Engineer: The target is C-type lectin mannose-binding isoform.

Target sequence: MGRFLLVTLSLLVGAFSLNEANSCCCPQDWLPKNGFCYKVFNDHKNWNDAEMFCRKFKPGCHLASIHSNADSADLAEYVSDYLKSDGNVWIGLNDPRKQRTWVWSDRSPTNYYSWNRGEPNNSKNNEYCVHLWALSGYLKWNDTPCKALYSFICQCRF

Starting minibinder: QMTEKEKIIREIKKIQRASFLVFDAIEDEIEKLPGDERKKSMKEHDKVIKAKVKEFENLLKAVKQ

Analyst: All structures and binding changes here are computed by a model, not measured.

Engineer: The binder's Glu27, in helix 1, rests against the target's Arg117. What does Glu27Ser do?

Analyst: It ranks about the same, so the starting design remains the running best. Serine hardly reaches Arg117, and binder Arg10 loses its packing against target Asp81. Neither contact seems essential.

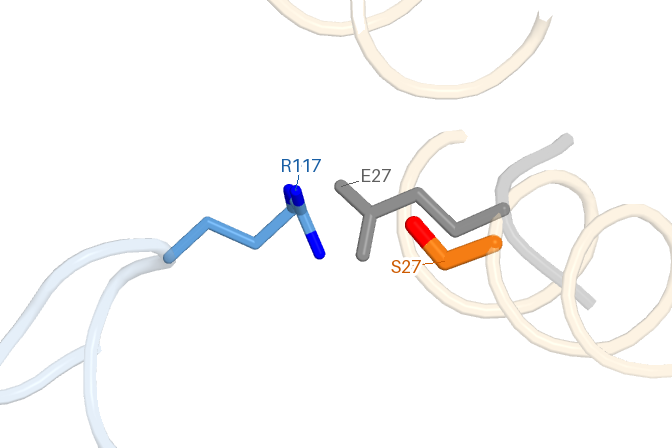
Glu27Ser beside target Arg117, with the old side chain gray, the new one orange and target residues blue. Dashes in these pictures mark polar contacts in a single prediction; the text counts only contacts that most of the models share.

Engineer: Binder Asp46, in helix 2, forms a salt bridge with that same arginine. What about Asp46Lys?

Analyst: The replacement is predicted to weaken binding and is dropped. Lysine still touches Arg117, but the bridge is gone, and trading opposite charges for like charges probably explains the cost.

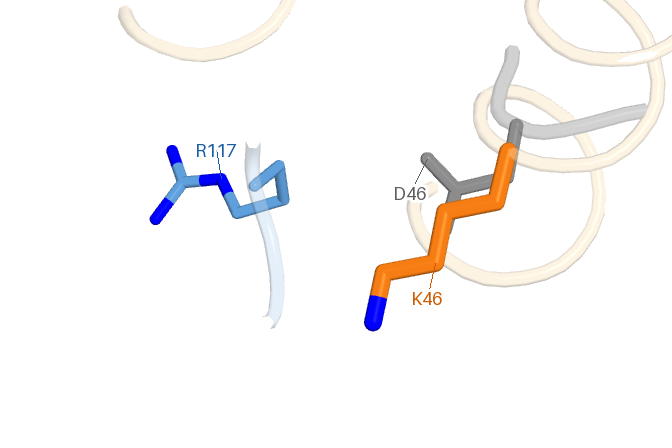
Asp46Lys with target Arg117.

Engineer: Val53Ala shortens a helix 2 side chain lying against the target's Trp133 and Leu135. How does it fare?

Analyst: Predicted binding is essentially unchanged, and valine stays. Alanine keeps Trp133 but loses Leu135, while binder Gln16 and Arg10 lose their packing against target Leu135 and Asp81, respectively. A smaller residue appears tolerable here.

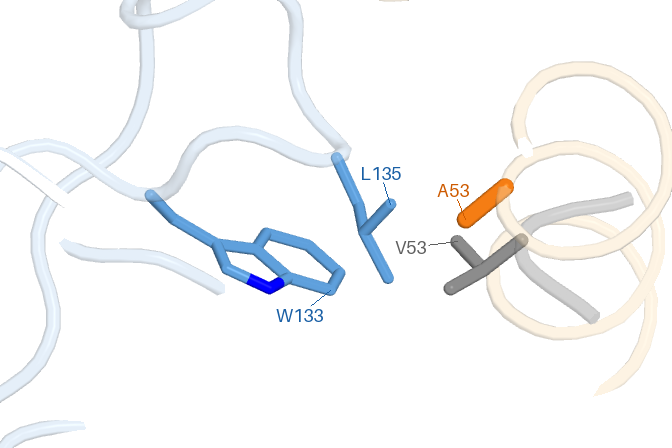
Val53Ala with target Trp133 and Leu135.

Engineer: And Val53Arg/Phe56His/Lys64Arg? Besides that valine, it changes helix 2's Phe56, which grazes target Leu135, and Lys64, which forms a salt bridge with target Asp86.

Analyst: This design is far less likely to bind, by the model, and is discarded. It cannot be placed reliably, so its contacts are unknown. A long, charged arginine may suit the hydrophobic patch at Trp133 poorly, but no single replacement can be blamed.

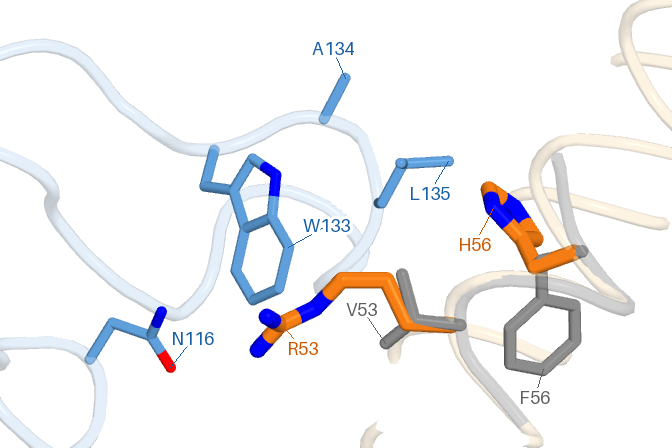
Val53Arg/Phe56His laid onto the earlier design's pose, with target Asn116, Trp133, Ala134 and Leu135.

Engineer: What if Lys64Ala alone removes the charge paired with target Asp86?

Analyst: The ranking hardly moves, and lysine is retained. Alanine makes no lasting target contact, suggesting that this bridge near the binder's end contributes little.

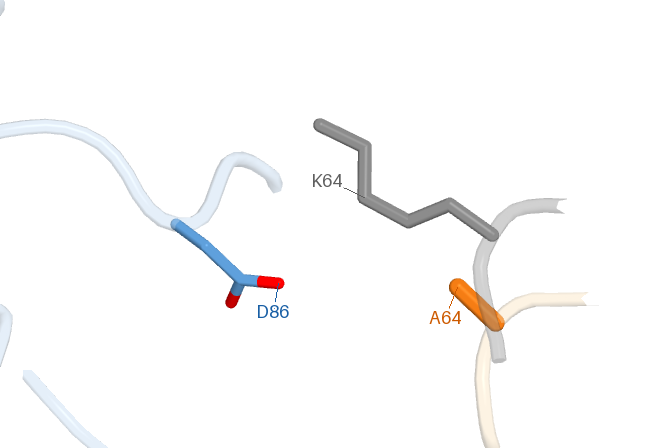
Lys64Ala with target Asp86.

Engineer: In helix 1, binder Arg10 lies against target Asp81 and forms a salt bridge with it. How does Arg10Lys compare?

Analyst: It is a comparable predicted binder, so arginine stays. Lysine touches Asp81 without the bridge, which suggests that this pairing is also dispensable.

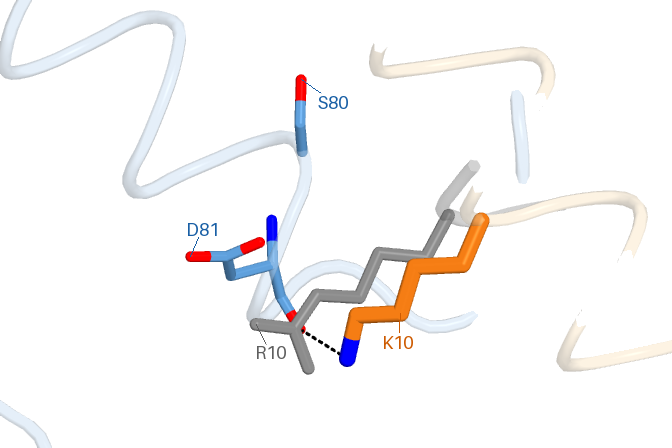
Arg10Lys with target Ser80 and Asp81.

Engineer: Binder Met42, in helix 2, leans on target Arg117. What happens with Met42Thr?

Analyst: Expected affinity stays level, and the replacement is not kept. The shorter threonine only brushes Arg117, and binder Arg10 again loses its packing against target Asp81. Methionine's contact seems to matter little.

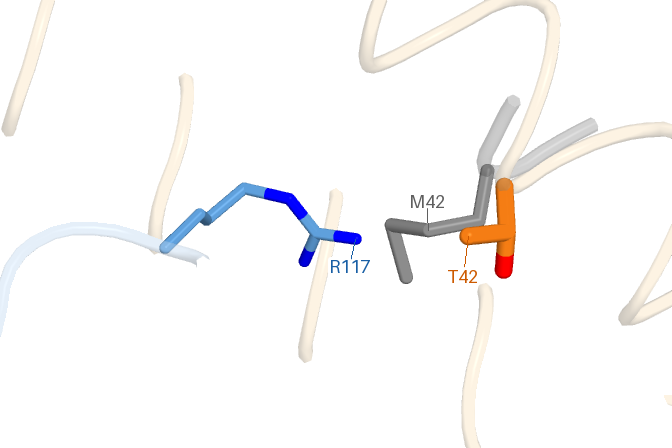
Met42Thr with target Arg117.

Engineer: Back at the binder valine touching target Trp133 and Leu135, what does Val53Met do?

Analyst: It ranks worse, so valine remains. Methionine keeps Trp133 and loses Leu135. Alanine loses that same contact without penalty, so the likelier problem is fitting a longer side chain into this space.

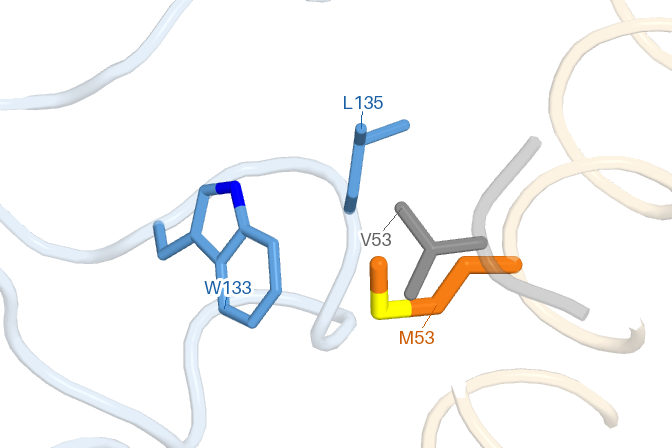
Val53Met with target Trp133 and Leu135.

Engineer: How about Phe20Arg/Phe56Leu/Leu60Phe? Binder Phe20, in helix 1, sits against target Trp133, Ser136 and Lys140. In helix 2, Phe56 skims target Leu135 and Leu60 meets target Asp86.

Analyst: It is a much poorer predicted binder and is set aside. No dependable bound arrangement emerges. Exchanging an aromatic ring for a positive charge beside Trp133 and Lys140 is a plausible cause, though the other replacements may contribute.

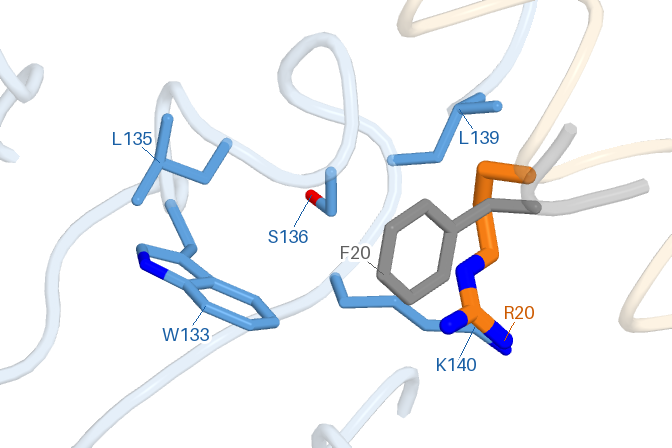
Phe20Arg with target Trp133, Leu135, Ser136, Leu139 and Lys140.

Engineer: Asp24His/Asp46Asn/Lys64Trp changes binder residues on both helices that form salt bridges with target Lys140, Arg117 and Asp86, respectively. What follows?

Analyst: The design is expected to reduce affinity sharply and is not carried forward. Its position on the target is uncertain. Since Lys64Ala is tolerated, suspicion falls on the lost aspartate charges or the bulky tryptophan, but their effects cannot be separated.

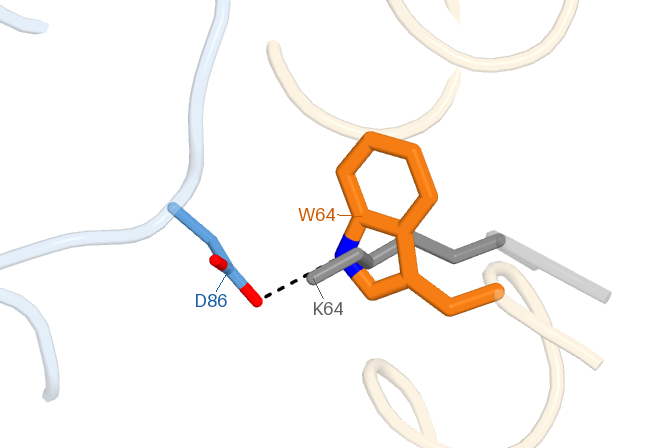
Lys64Trp with target Asp86.

Engineer: What of Lys13Ile/Arg17Trp/Leu60Lys? In helix 1, Lys13 touches target Ser80 and Tyr138 and hydrogen-bonds to the Ser85 backbone. Binder Arg17 contacts target Ala76, Glu77, Gly137 and Leu139 and hydrogen-bonds to Ser80. Binder Leu60 adjoins target Asp86.

Analyst: It ranks far worse, leaving the running best unchanged. The model finds no trustworthy placement. Isoleucine cannot make lysine's side-chain hydrogen bond, and tryptophan may crowd its neighbours, but neither explanation is isolated.

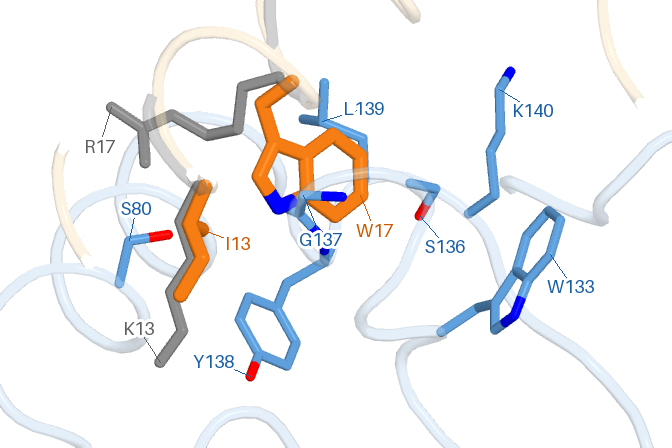
Lys13Ile/Arg17Trp laid onto the earlier design's pose, with target residues including Ser80, Gly137, Tyr138 and Leu139.

Engineer: Binder Glu6, early in helix 1, only just reaches target Lys84. Does Glu6Asp matter?

Analyst: Predicted binding is much the same, and glutamate stays. The shorter aspartate has no persistent target contact, and binder Arg10 loses its packing against target Asp81. There is probably little to lose here.

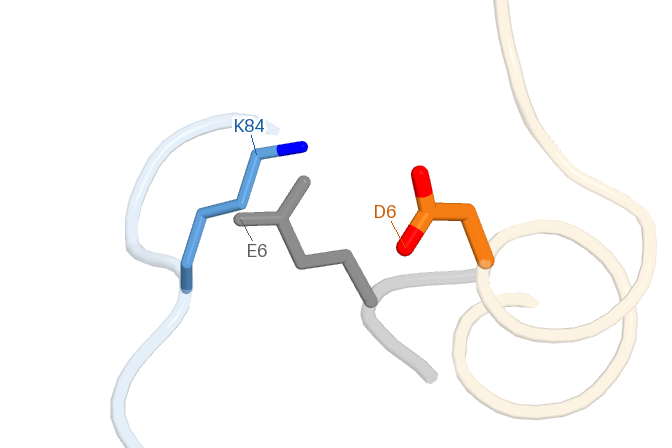
Glu6Asp with target Lys84.

Engineer: Binder Glu57, in helix 2, lies against target Leu135. What does reversing its charge with Glu57Lys do?

Analyst: It is predicted to strengthen binding, and this design becomes the running best. Lysine still meets Leu135, while binder Ile9 gains contact with target Asp86. That added packing or the altered charge may help, but the contacts at position 57 do not explain the gain.

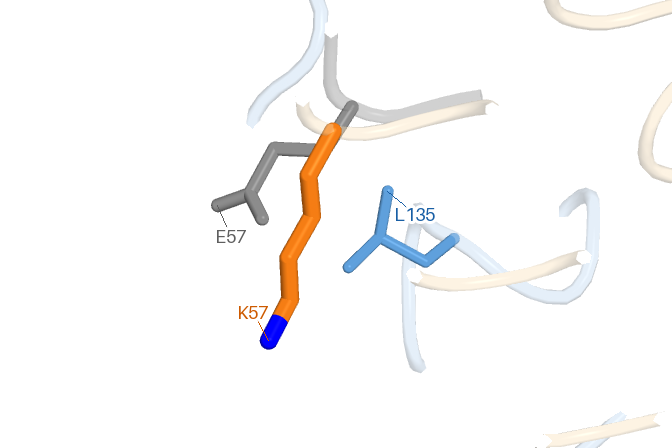
Glu57Lys with target Leu135.

Engineer: With Lys57 in place, what about Gln16Ala? This helix 1 glutamine also rests on target Leu135.

Analyst: The design ranks better and takes over as the running best. Alanine lightly brushes target Leu135, Ser136 and Gly137, and binder Lys14 gains a salt bridge with target Asp81. A small, helix-favoring residue may let the helix settle more comfortably against this loop.

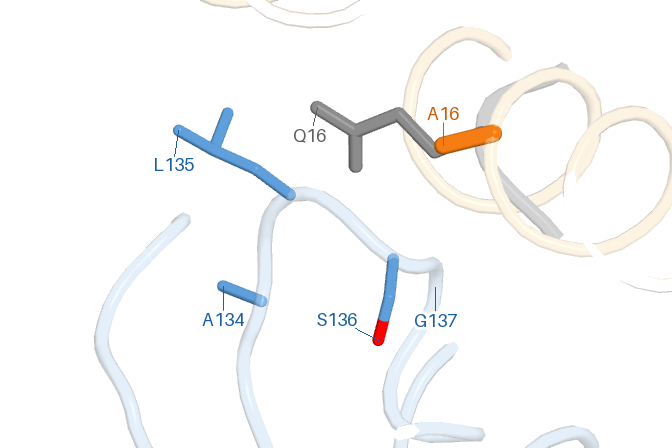
Gln16Ala with target Ala134, Leu135, Ser136 and Gly137.

Engineer: Binder Lys13 now hydrogen-bonds to the backbone of target Leu83 and Ser85, while touching Ser80 and Tyr138. How does Lys13His fare?

Analyst: By the model, it is about as likely to bind, so lysine is kept. Histidine loses those hydrogen bonds and sits against target Asp86 and Tyr138. Packing by its ring may offset the loss.

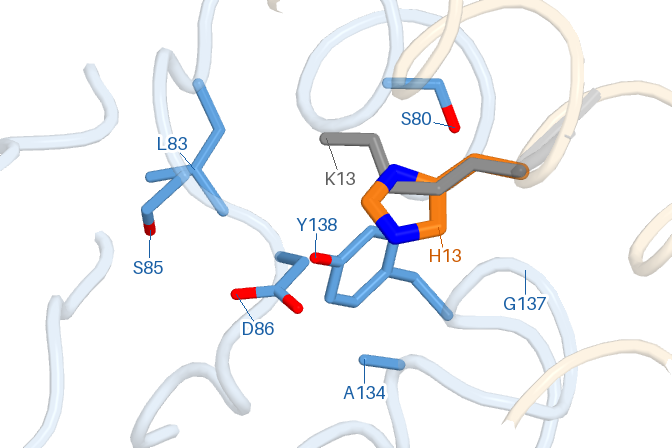
Lys13His with target residues including Ser80, Leu83, Ser85, Asp86 and Tyr138.

Engineer: And Arg17His/Ile49Lys/Leu60Phe? Binder Arg17 lies against target Ala76, Glu77, Gly137 and Leu139. In helix 2, Ile49 grazes target Arg117 and Leu60 touches target Asp86.

Analyst: Together they are expected to enhance affinity, and all join the running best. His17 keeps only Gly137 and Leu139. Lys49 hydrogen-bonds to target Asn116, despite the nearby positive charge of Arg117, and Phe60 reaches target Leu135 as well as Asp86. Binder Lys13 gains a hydrogen bond to target Tyr138, and binder Ala16 settles against target Ser136. The new contacts plausibly outweigh the losses, but no replacement earns the credit alone.

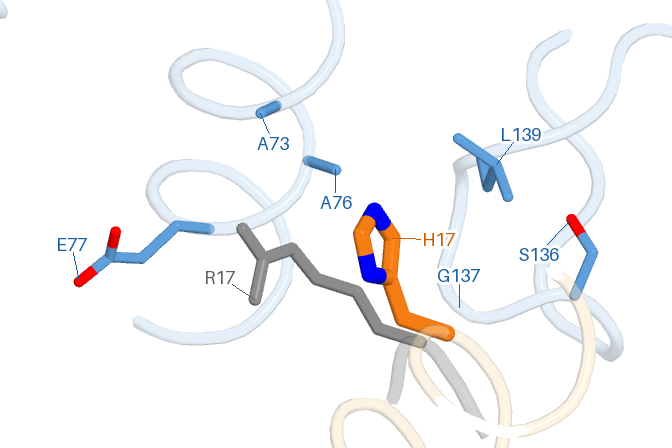
Arg17His with target residues including Ala76, Glu77, Gly137 and Leu139.

Engineer: Binder Glu6 now rests against target Lys84. What does Glu6Gln change?

Analyst: The design ranks level with the running best and is not adopted. Glutamine keeps the contact, so a negative charge seems unnecessary here.

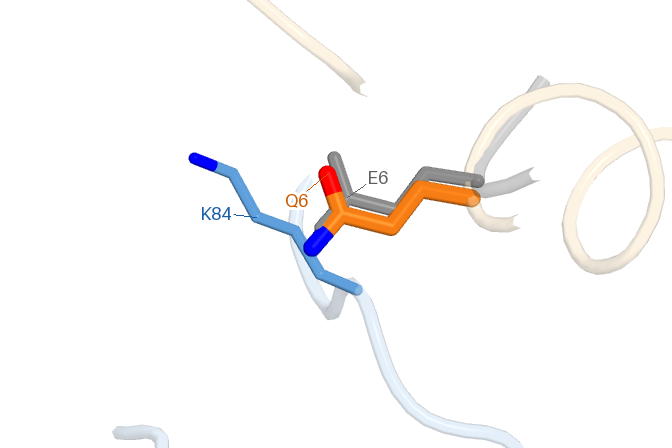
Glu6Gln with target Lys84.

Engineer: Which design is best overall?

Analyst: The one carrying Gln16Ala/Arg17His/Ile49Lys/Glu57Lys/Leu60Phe. It ranks far better than the start, and its interface is predicted with confidence.

Final sequence: QMTEKEKIIREIKKIAHASFLVFDAIEDEIEKLPGDERKKSMKEHDKVKKAKVKEFKNLFKAVKQ

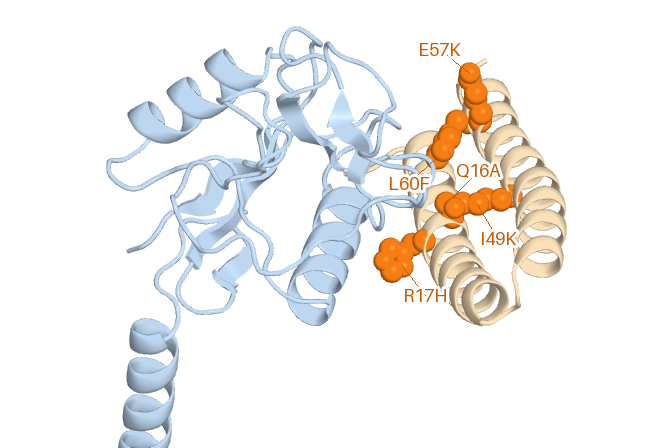
The final complex, with the target pale blue, the binder pale orange and side chains that differ from the start as orange spheres.

Engineer: What does this target want from a binder?

Analyst: The predictions favor two helices fitted closely against the target's loop from Trp133 to Lys140. On the binder, that means a small residue at 16, a compact hydrophobic one at 53, and lysine over glutamate at 57. Aromatic Phe20 appears central, though it is never replaced alone, and neighbouring Leu21 covers target Leu139. Binder His17, Lys49 and Phe60 are favored as a set.

Around that core, the predictions favor an acidic residue at binder position 46 facing target Arg117 and, less certainly, at 24 facing target Lys140. Binder position 13 accepts lysine or histidine, while 6, 10, 27, 42 and 64 tolerate the single replacements tried.

The model disfavors lysine at 46 and a long side chain such as methionine at 53. The largest predicted losses come from combined replacements that include arginine at 20 or 53, removal of both bridging aspartates, or isoleucine at 13 with tryptophan at 17, so those combinations are best avoided.